# Changes to a nanobody against peptidyl-tRNA hydrolase

A lone phenylalanine on a helix marks this site on peptidyl-tRNA hydrolase from Rhabditina. Nearby lie a strand bearing two valines and a second helix rich in charged side chains. The binder is a 125-residue nanobody.

Target sequence: MSTPSSSLVMYIILRRDLISALNWPVGAVATQAAHAATAALWTFREDAETIKYMEDMDNMHKVTLGVDSEAELDAAREKLEKKNLLHRVWVEDGMRVAIALKPYPKNTAKDATRQLKLF

Starting binder: QVQLVESGGGSVQAGGSLRLSCAASGKTYSLQTMGWFRQAPGKEREGVAALGTTSGRTYYADSVKGRFTVSLDNAKNTVYLQMNSLKPEDTALYYCAATGAVLNLEDLKKYAEYWGQGTQVTVSA

Structure prediction before any mutation:
């Protein structure tokens, strides 16, 4: 295997408007990131990079990026799909609220996520 | 948490048409990709068509392009496969598959979370 597990990262994209517009408590919003990440790990559990990532649980690096609407989340999803980057969408209360990519080498998702800022 | 039930299979002469349905029930709001696979006796399961339930993006195997159309009725949580100009080599057990991941047809084969039991399509010469 050419990629050390410590260089694998899960990118999460999470809607800030859950707090700012919908007045969700911070804990509920944090839980959406957890849902998305857990679902992505389980969905892609047979993938070699997911296996390697999970074998080193003390170094499960994640980056949570923010968007300001469901429309912006959908635009991010379209970029990921066009780049053939595997990801799981989390739906809560009938809304798309978060996306988690499977574990990738740090620079692999760069072009699809670079324009987004930290949540 | 999601169940998939296929219907619409049957016997038809070559050149004919059939429309398959895949009704999804349960937590269907979480699905992002649905698709159709088929398996003939003695062959490996192969992808036929897939559809992004939010994006509307469609994918087709080369062997069915121009003849088959996948579509979604969101109100009924049902994906259809319209099969036209059927050939004997289309004879197979057809399966519906679904996931909350956003996938193309090849990745759906690997990562589908839910599968139906299948519906038989038989095309006679």
């Amino acid at each position: 295997m050419s990629t050390p597990s410590s260089s694998l990262v899960m990118y999460i994209i999470l809607r800030r408007d859950l707090i700012s517009a919908l007045n969700w408590p911070v804990g509920a919003v944090a839980t959406q990131a957890a849902h998305a990440a857990t679902a992505a790990l389980w969905t892609f559990r047979e993938d070699a990079e997911t296996i390697k990532y999970m074998e080193d649980m003390d170094n499960m690096h994640k980056v949570t990026l923010g968007v300001d609407s469901e429309a912006e989340l959908d635009a991010a999803r379209e970029k990921l799909e066009k780049k053939n980057l595997l990801h799981r969408v989390w739906v809560e209360d009938g809304m798309r609220v978060a996306i988690a990519l499977k574990p990738y080498p740090k620079n692999t998702a760069k072009d699809a996520t670079r324009q987004l800022k930290l949540f | 948490q999601v169940q998939l039930v296929e219907s619409g299979g049957g016997s038809v002469q070559a050149g004919g048409s059939l429309r398959l349905s895949c009704a999804a029930s349960g937590k269907t709001y979480s699905l992002q990709t649905m698709g159709w696979f088929r398996q003939a006796p003695g062959k490996e399961r192969e992808g036929v068509a897939a559809l992004g339930t939010t994006s509307g993006r469609t994918y087709y195997a080369d062997s069915v392009k121009g003849r088959f159309t996948v579509s979604l009725d969101n109100a009924k949580n049902t994906v259809y496969l319209q099969m036209n100009s059927l050939k004997p080599e289309d004879t197979a057990l057809y399966y519906c598959a679904a996931t909350g991941a956003v996938l193309n047809l090849e990745d759906l084969k690997k990562y589908a979370e839910y599968w139906g039991q299948g519906t038989q399509v038989t095309v006679s010469a």

Every structure and binding outcome here comes from computational prediction rather than measurement. Residues are numbered sequentially along each chain, not by an antibody scheme.

At the start, the binder's CDR3 covers target F44 and L86 and makes backbone hydrogen bonds to target H87 and V89. CDR1 rests on target V89 and V91, while CDR2 faces target R77, E81 and R96. Each variant is built on the running best, initially the starting binder.

## G100P

G100P probably leaves the binder holding the target less tightly. Binder G100 makes a backbone hydrogen bond with target V89, and the variant cannot be placed reliably. Proline lacks an amide hydrogen and restricts the backbone, either of which could disturb that pairing.

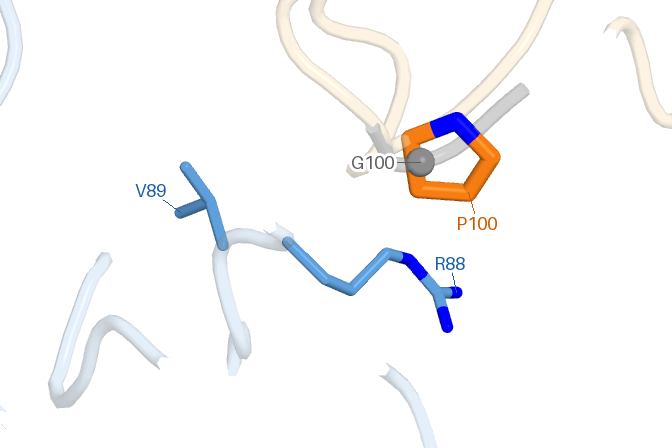
G100P near target R88 and V89, with the old side chain gray, the new one orange and target residues blue. Each close-up shows one of several predicted models, with close polar atoms joined by dashes; the text goes by what most predictions agree on, which may be fewer bonds.

## S55E+V102I

With S55E+V102I introduced, predicted affinity falls. Binder S55 only grazes target R77 and E81, whereas V102 sits against both and against target H87. No dependable complex emerges. Glutamate may repel E81, or isoleucine may crowd a snug position.

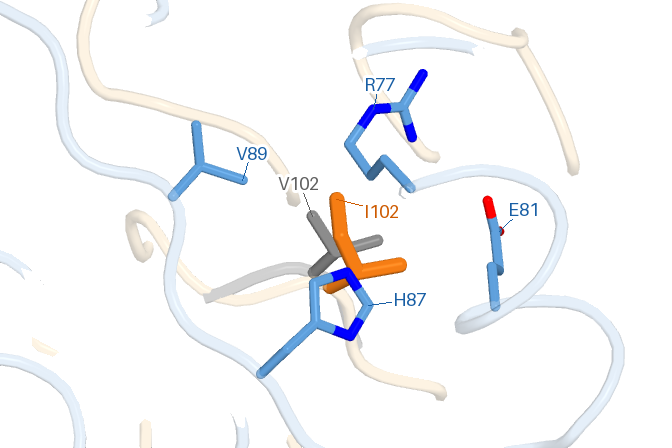
V102I among target R77, E81, H87 and V89.

## Q32E+L105V

Versus the running best, Q32E+L105V is probably the weaker binder. Binder Q32 lies on target V89, and L105 has no steady partner. The variant's placement is uncertain. A charge beside valine could be costly, though L105V may also affect the loop.

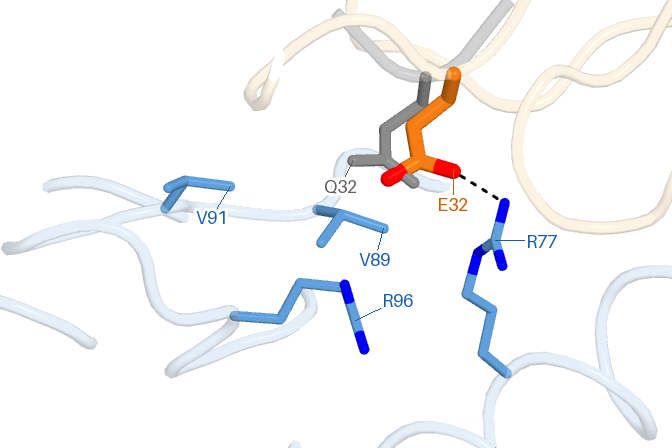
Q32E with target R77, V89, V91 and R96.

## T54N

In the model, T54N makes the binder about as sticky as before. Threonine rests against target R77 and R96, while asparagine only brushes these and D74. The threonine's packing therefore seems to contribute little. The change is not kept.

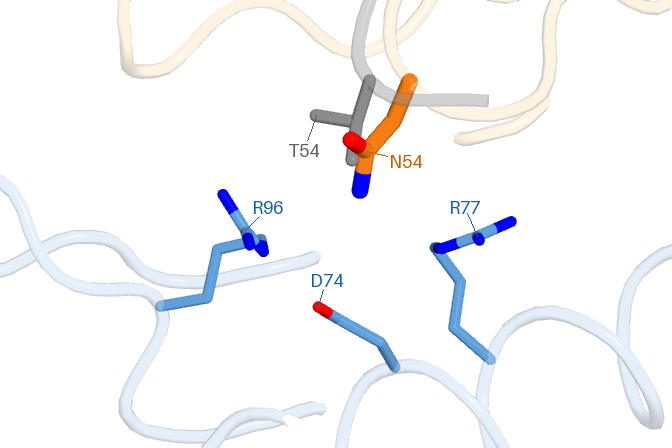
T54N beside target D74, R77 and R96.

## T99R+Y111F

Modeled here is T99R+Y111F, and it appears to impair binding severely. Binder T99 skims target T43, and Y111 lies across target T43, F44 and L86. No clear binding mode remains. The bulky arginine, the missing hydroxyl or both could be responsible.

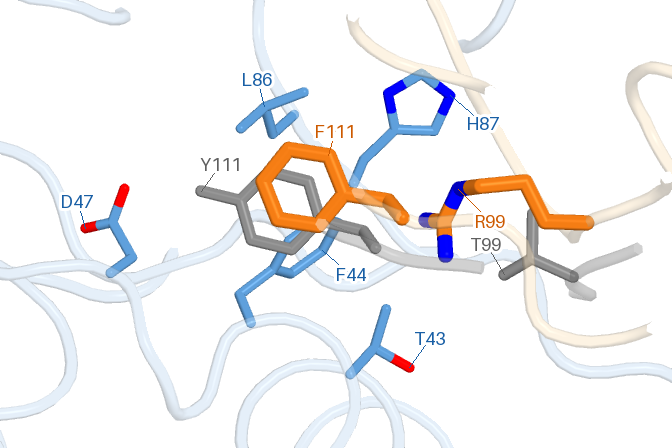
T99R+Y111F with target T43, F44, D47, L86 and H87.

## V102H

V102H is a large predicted setback. Binder V102 fits among target R77, E81 and H87 while pairing with the H87 backbone. The histidine variant finds no convincing fit, suggesting that a larger, polar ring is hard to accommodate here.

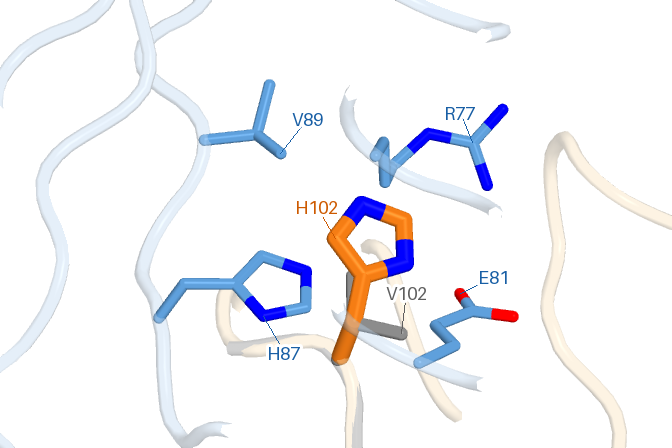
V102H among target R77, E81, H87 and V89.

## Y29F+S55Y

Y29F+S55Y probably loosens the binder's hold. Binder F29 keeps the contact with target V91 and adds G94. Where serine scarcely reached the charged helix, Y55 lies against target D74, R77 and E78. These added contacts do not explain the decline, though shielding charged groups from water may carry a cost.

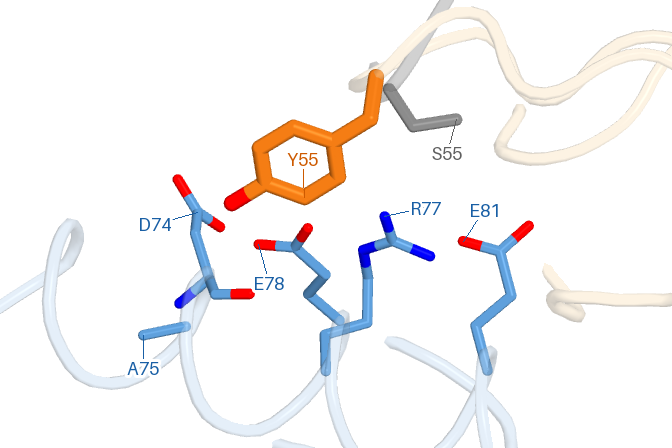
S55Y along target D74, A75, R77, E78 and E81.

## G100S+Y111W

With G100S+Y111W, computed affinity falls sharply. The changes affect both the backbone link to target V89 and the ring covering target T43, F44 and L86, and the new arrangement is unresolved. Tryptophan may be too broad, but serine's share is unknown.

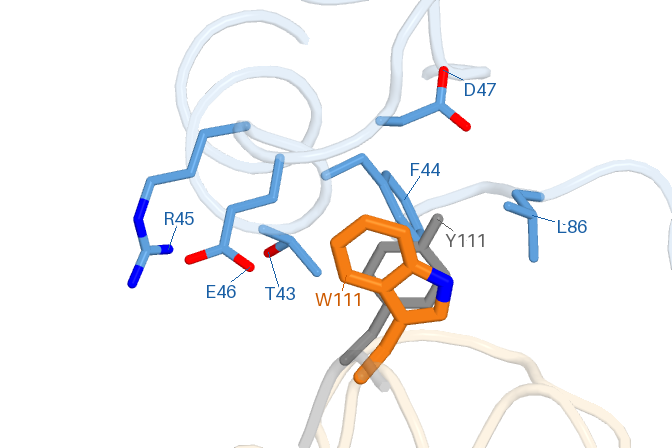
Y111W with target T43, F44, R45, E46, D47 and L86.

## S30F+Q32Y

Against the running best, S30F+Q32Y is probably a much weaker binder. Binder S30 lightly touches target R88 and V91, and Q32 meets target V89. The variant has no trustworthy placement. Two new rings may overcrowd the strand, or one alone may fit badly.

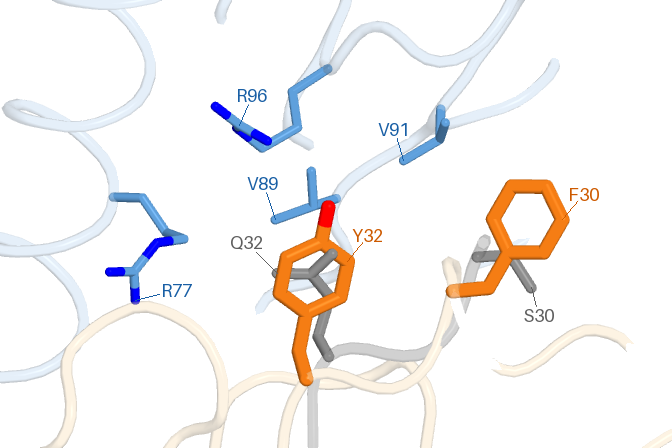
S30F+Q32Y near target R77, V89, V91 and R96.

## T54Y+G100F

In the prediction, T54Y+G100F renders the binder far less sticky. Large rings replace a threonine against target R77 and R96 and a glycine bonded to target V89. Crowding is plausible, but there is no reliable structure to confirm it.

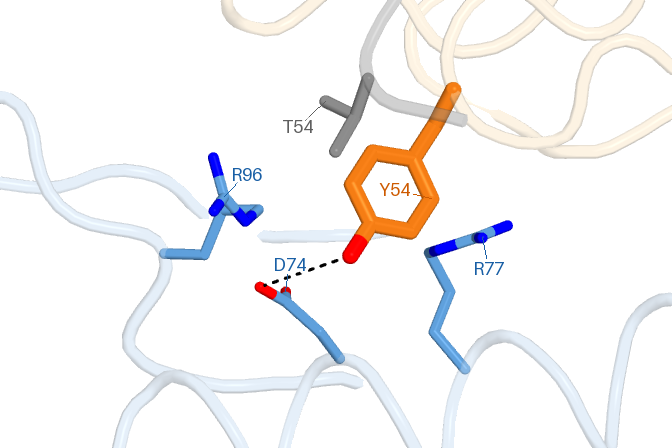
T54Y beside target D74, R77 and R96.

## Y111T

The change modeled is Y111T, and it appears to weaken binding greatly. Binder Y111 spans target T43, F44 and L86, and without it the model settles on no definite complex. Threonine is probably too short to cover this largely hydrophobic patch.

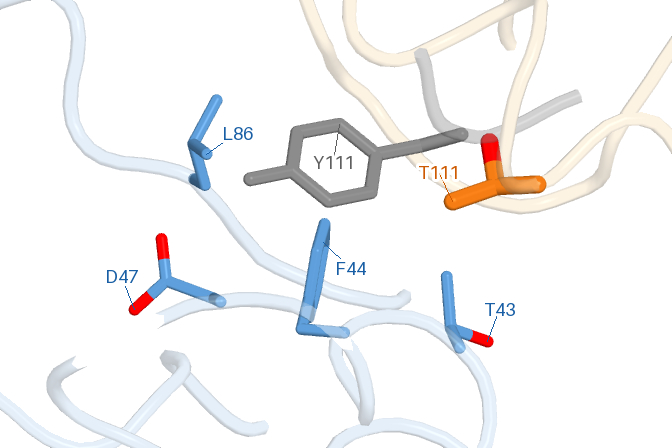
Y111T with target T43, F44, D47 and L86.

## G52L+T54L

Introduced into the starting binder, G52L+T54L is a predicted improvement. Binder L52 reaches target E81, where glycine had no steady contact. L54 retains target R77 and R96 and adds D74. The leucines may suit the carbon stems of these charged side chains. Both changes carry forward into the new running best.

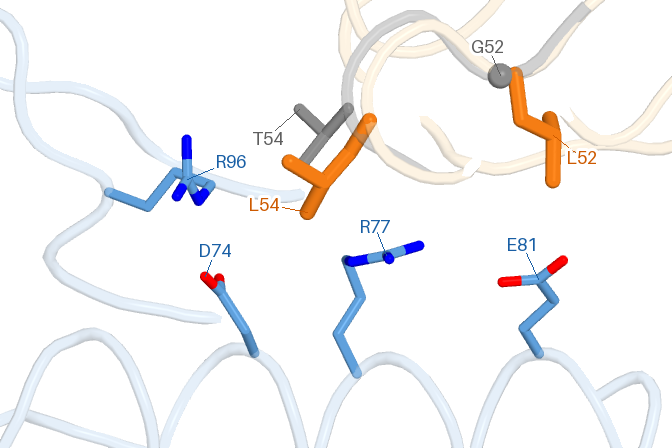
G52L+T54L with target D74, R77, E81 and R96.

## L54T+D107S

L54T+D107S probably leaves the binder less tightly bound. Restoring threonine gives up target D74, and S107 only grazes target L86, against which aspartate rested. Binder S30 also loses its packing with target V91. Either shortened side chain could account for the decline, and neither is kept.

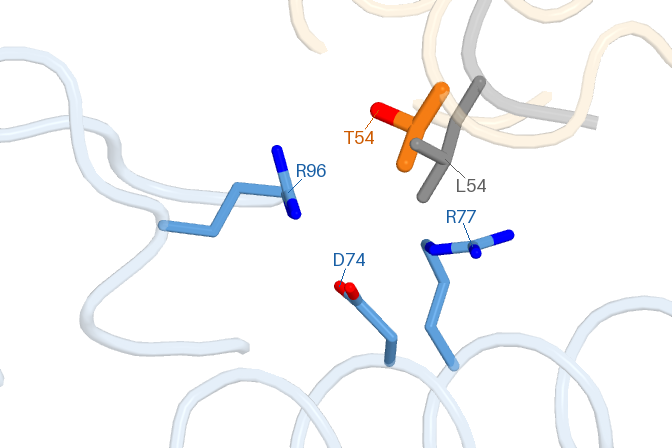
L54T beside target D74, R77 and R96.

## Q32F+N104P

With Q32F+N104P introduced, predicted affinity rises greatly. Binder F32 covers target V91 as well as V89, a natural match between nonpolar groups. P104 brushes target N84 and L86, where asparagine had no stable contact, and may stiffen CDR3.

Elsewhere, binder S55 gains a hydrogen bond to target E81, and binder K110 settles against target E46 and bonds to its backbone. The binder loses L54's packing with target D74, V102's with target R77, and G100's backbone bond to target V89. Neither change can take sole credit, and the pair enters the running best.

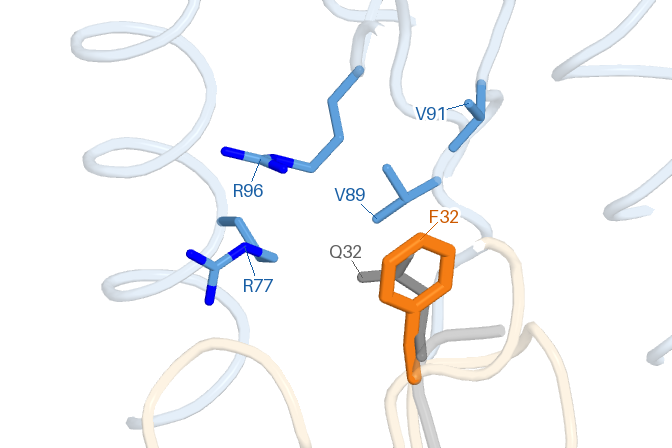
Q32F with target R77, V89, V91 and R96.

## G100D

Versus the running best, G100D is probably the stronger binder. Binder G100 by now only skims target R88 and V89, whereas aspartate lies against R88 and forms a salt bridge with it. Binder E113 loses its own bridge to R88, and binder Y111 gains a hydrogen bond to target D47.

Position 100 can thus accept a side chain, at least once its backbone bond is already gone, and the complementary charge likely helps. G100D carries forward.

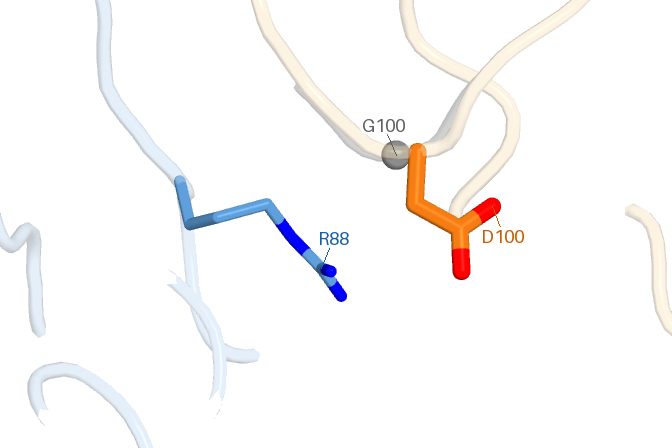
G100D beside target R88.

## P104V

As modeled, P104V renders the binder much less sticky. In the running best, binder P104 now rests against target N84, and valine does too, so that contact does not explain the drop. Proline's restraint on the loop backbone may be what is lost.

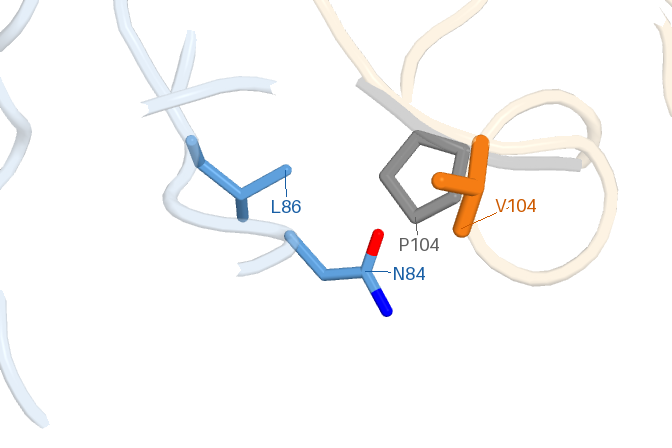
P104V near target N84 and L86.

## P104F+K110R

Modeled in this case is P104F+K110R, which appears to impair binding badly. It replaces the proline against target N84 and the lysine bonded to the backbone of target E46, leaving no credible docked arrangement. Losing proline could suffice, so arginine's effect remains unknown.

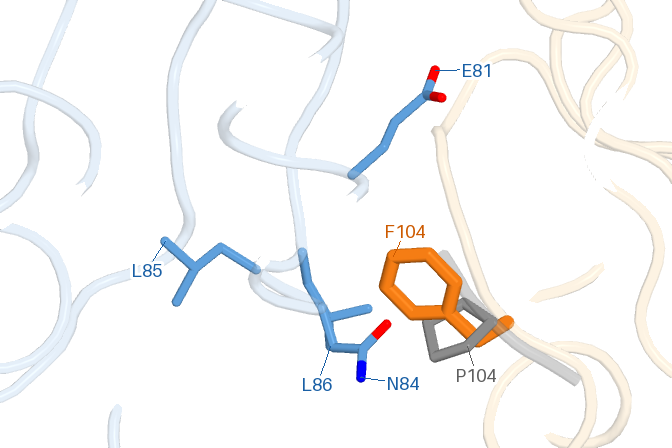
P104F with target E81, N84, L85 and L86.

## P104Q

Introduced into the running best, P104Q is a predicted setback. Glutamine preserves the contact with target N84, which again suggests that proline matters through loop shape. P104 stays.

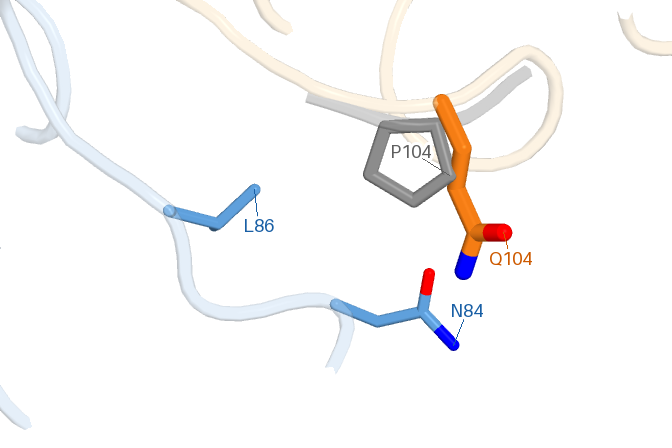
P104Q near target N84 and L86.

## Q32F+G52L+T54L+G100D+N104P

The overall best design carries these five changes. It is predicted to bind far better than the starting binder, and its interface is modeled with confidence.

Final binder: QVQLVESGGGSVQAGGSLRLSCAASGKTYSLFTMGWFRQAPGKEREGVAALLTLSGRTYYADSVKGRFTVSLDNAKNTVYLQMNSLKPEDTALYYCAATDAVLPLEDLKKYAEYWGQGTQVTVSA

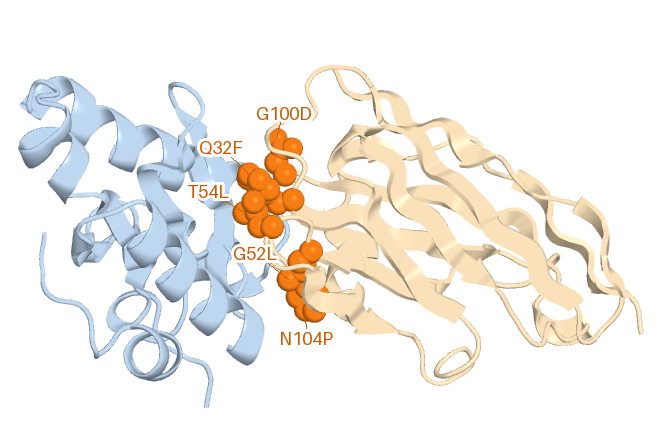
The whole final complex, with the target pale blue, the binder pale orange and the changed side chains as orange spheres.

## What this target wants from a binder

In CDR3, the predictions favor tyrosine at binder position 111, covering target F44 and L86 and hydrogen bonding to D47. They favor a compact valine at 102, paired with the backbone of target H87, and aspartate at 100, opposite target R88. Proline is preferred at 104, probably for loop shape. Binder A101, D107 and K110 add contacts with target F44, L86 and E46, respectively, though none is tested alone.

In the other loops, the favored design sets aromatic Y29 and F32 against the valine-bearing target strand. Binder L52 rests on target E81 and binder L54 on target R77 and R96, while binder S55 and R57 supply polar partners for E81. Support for F32 and the leucines comes only from paired changes.

The predictions argue against proline at binder position 100, histidine at 102, threonine at 111 and replacing P104. Acids at 32 or 55, other rings at 111, and new tyrosines at 32, 54 or 55 also fare poorly, but only in pairs, so their individual costs are uncertain. Extra contact alone does not ensure better predicted binding.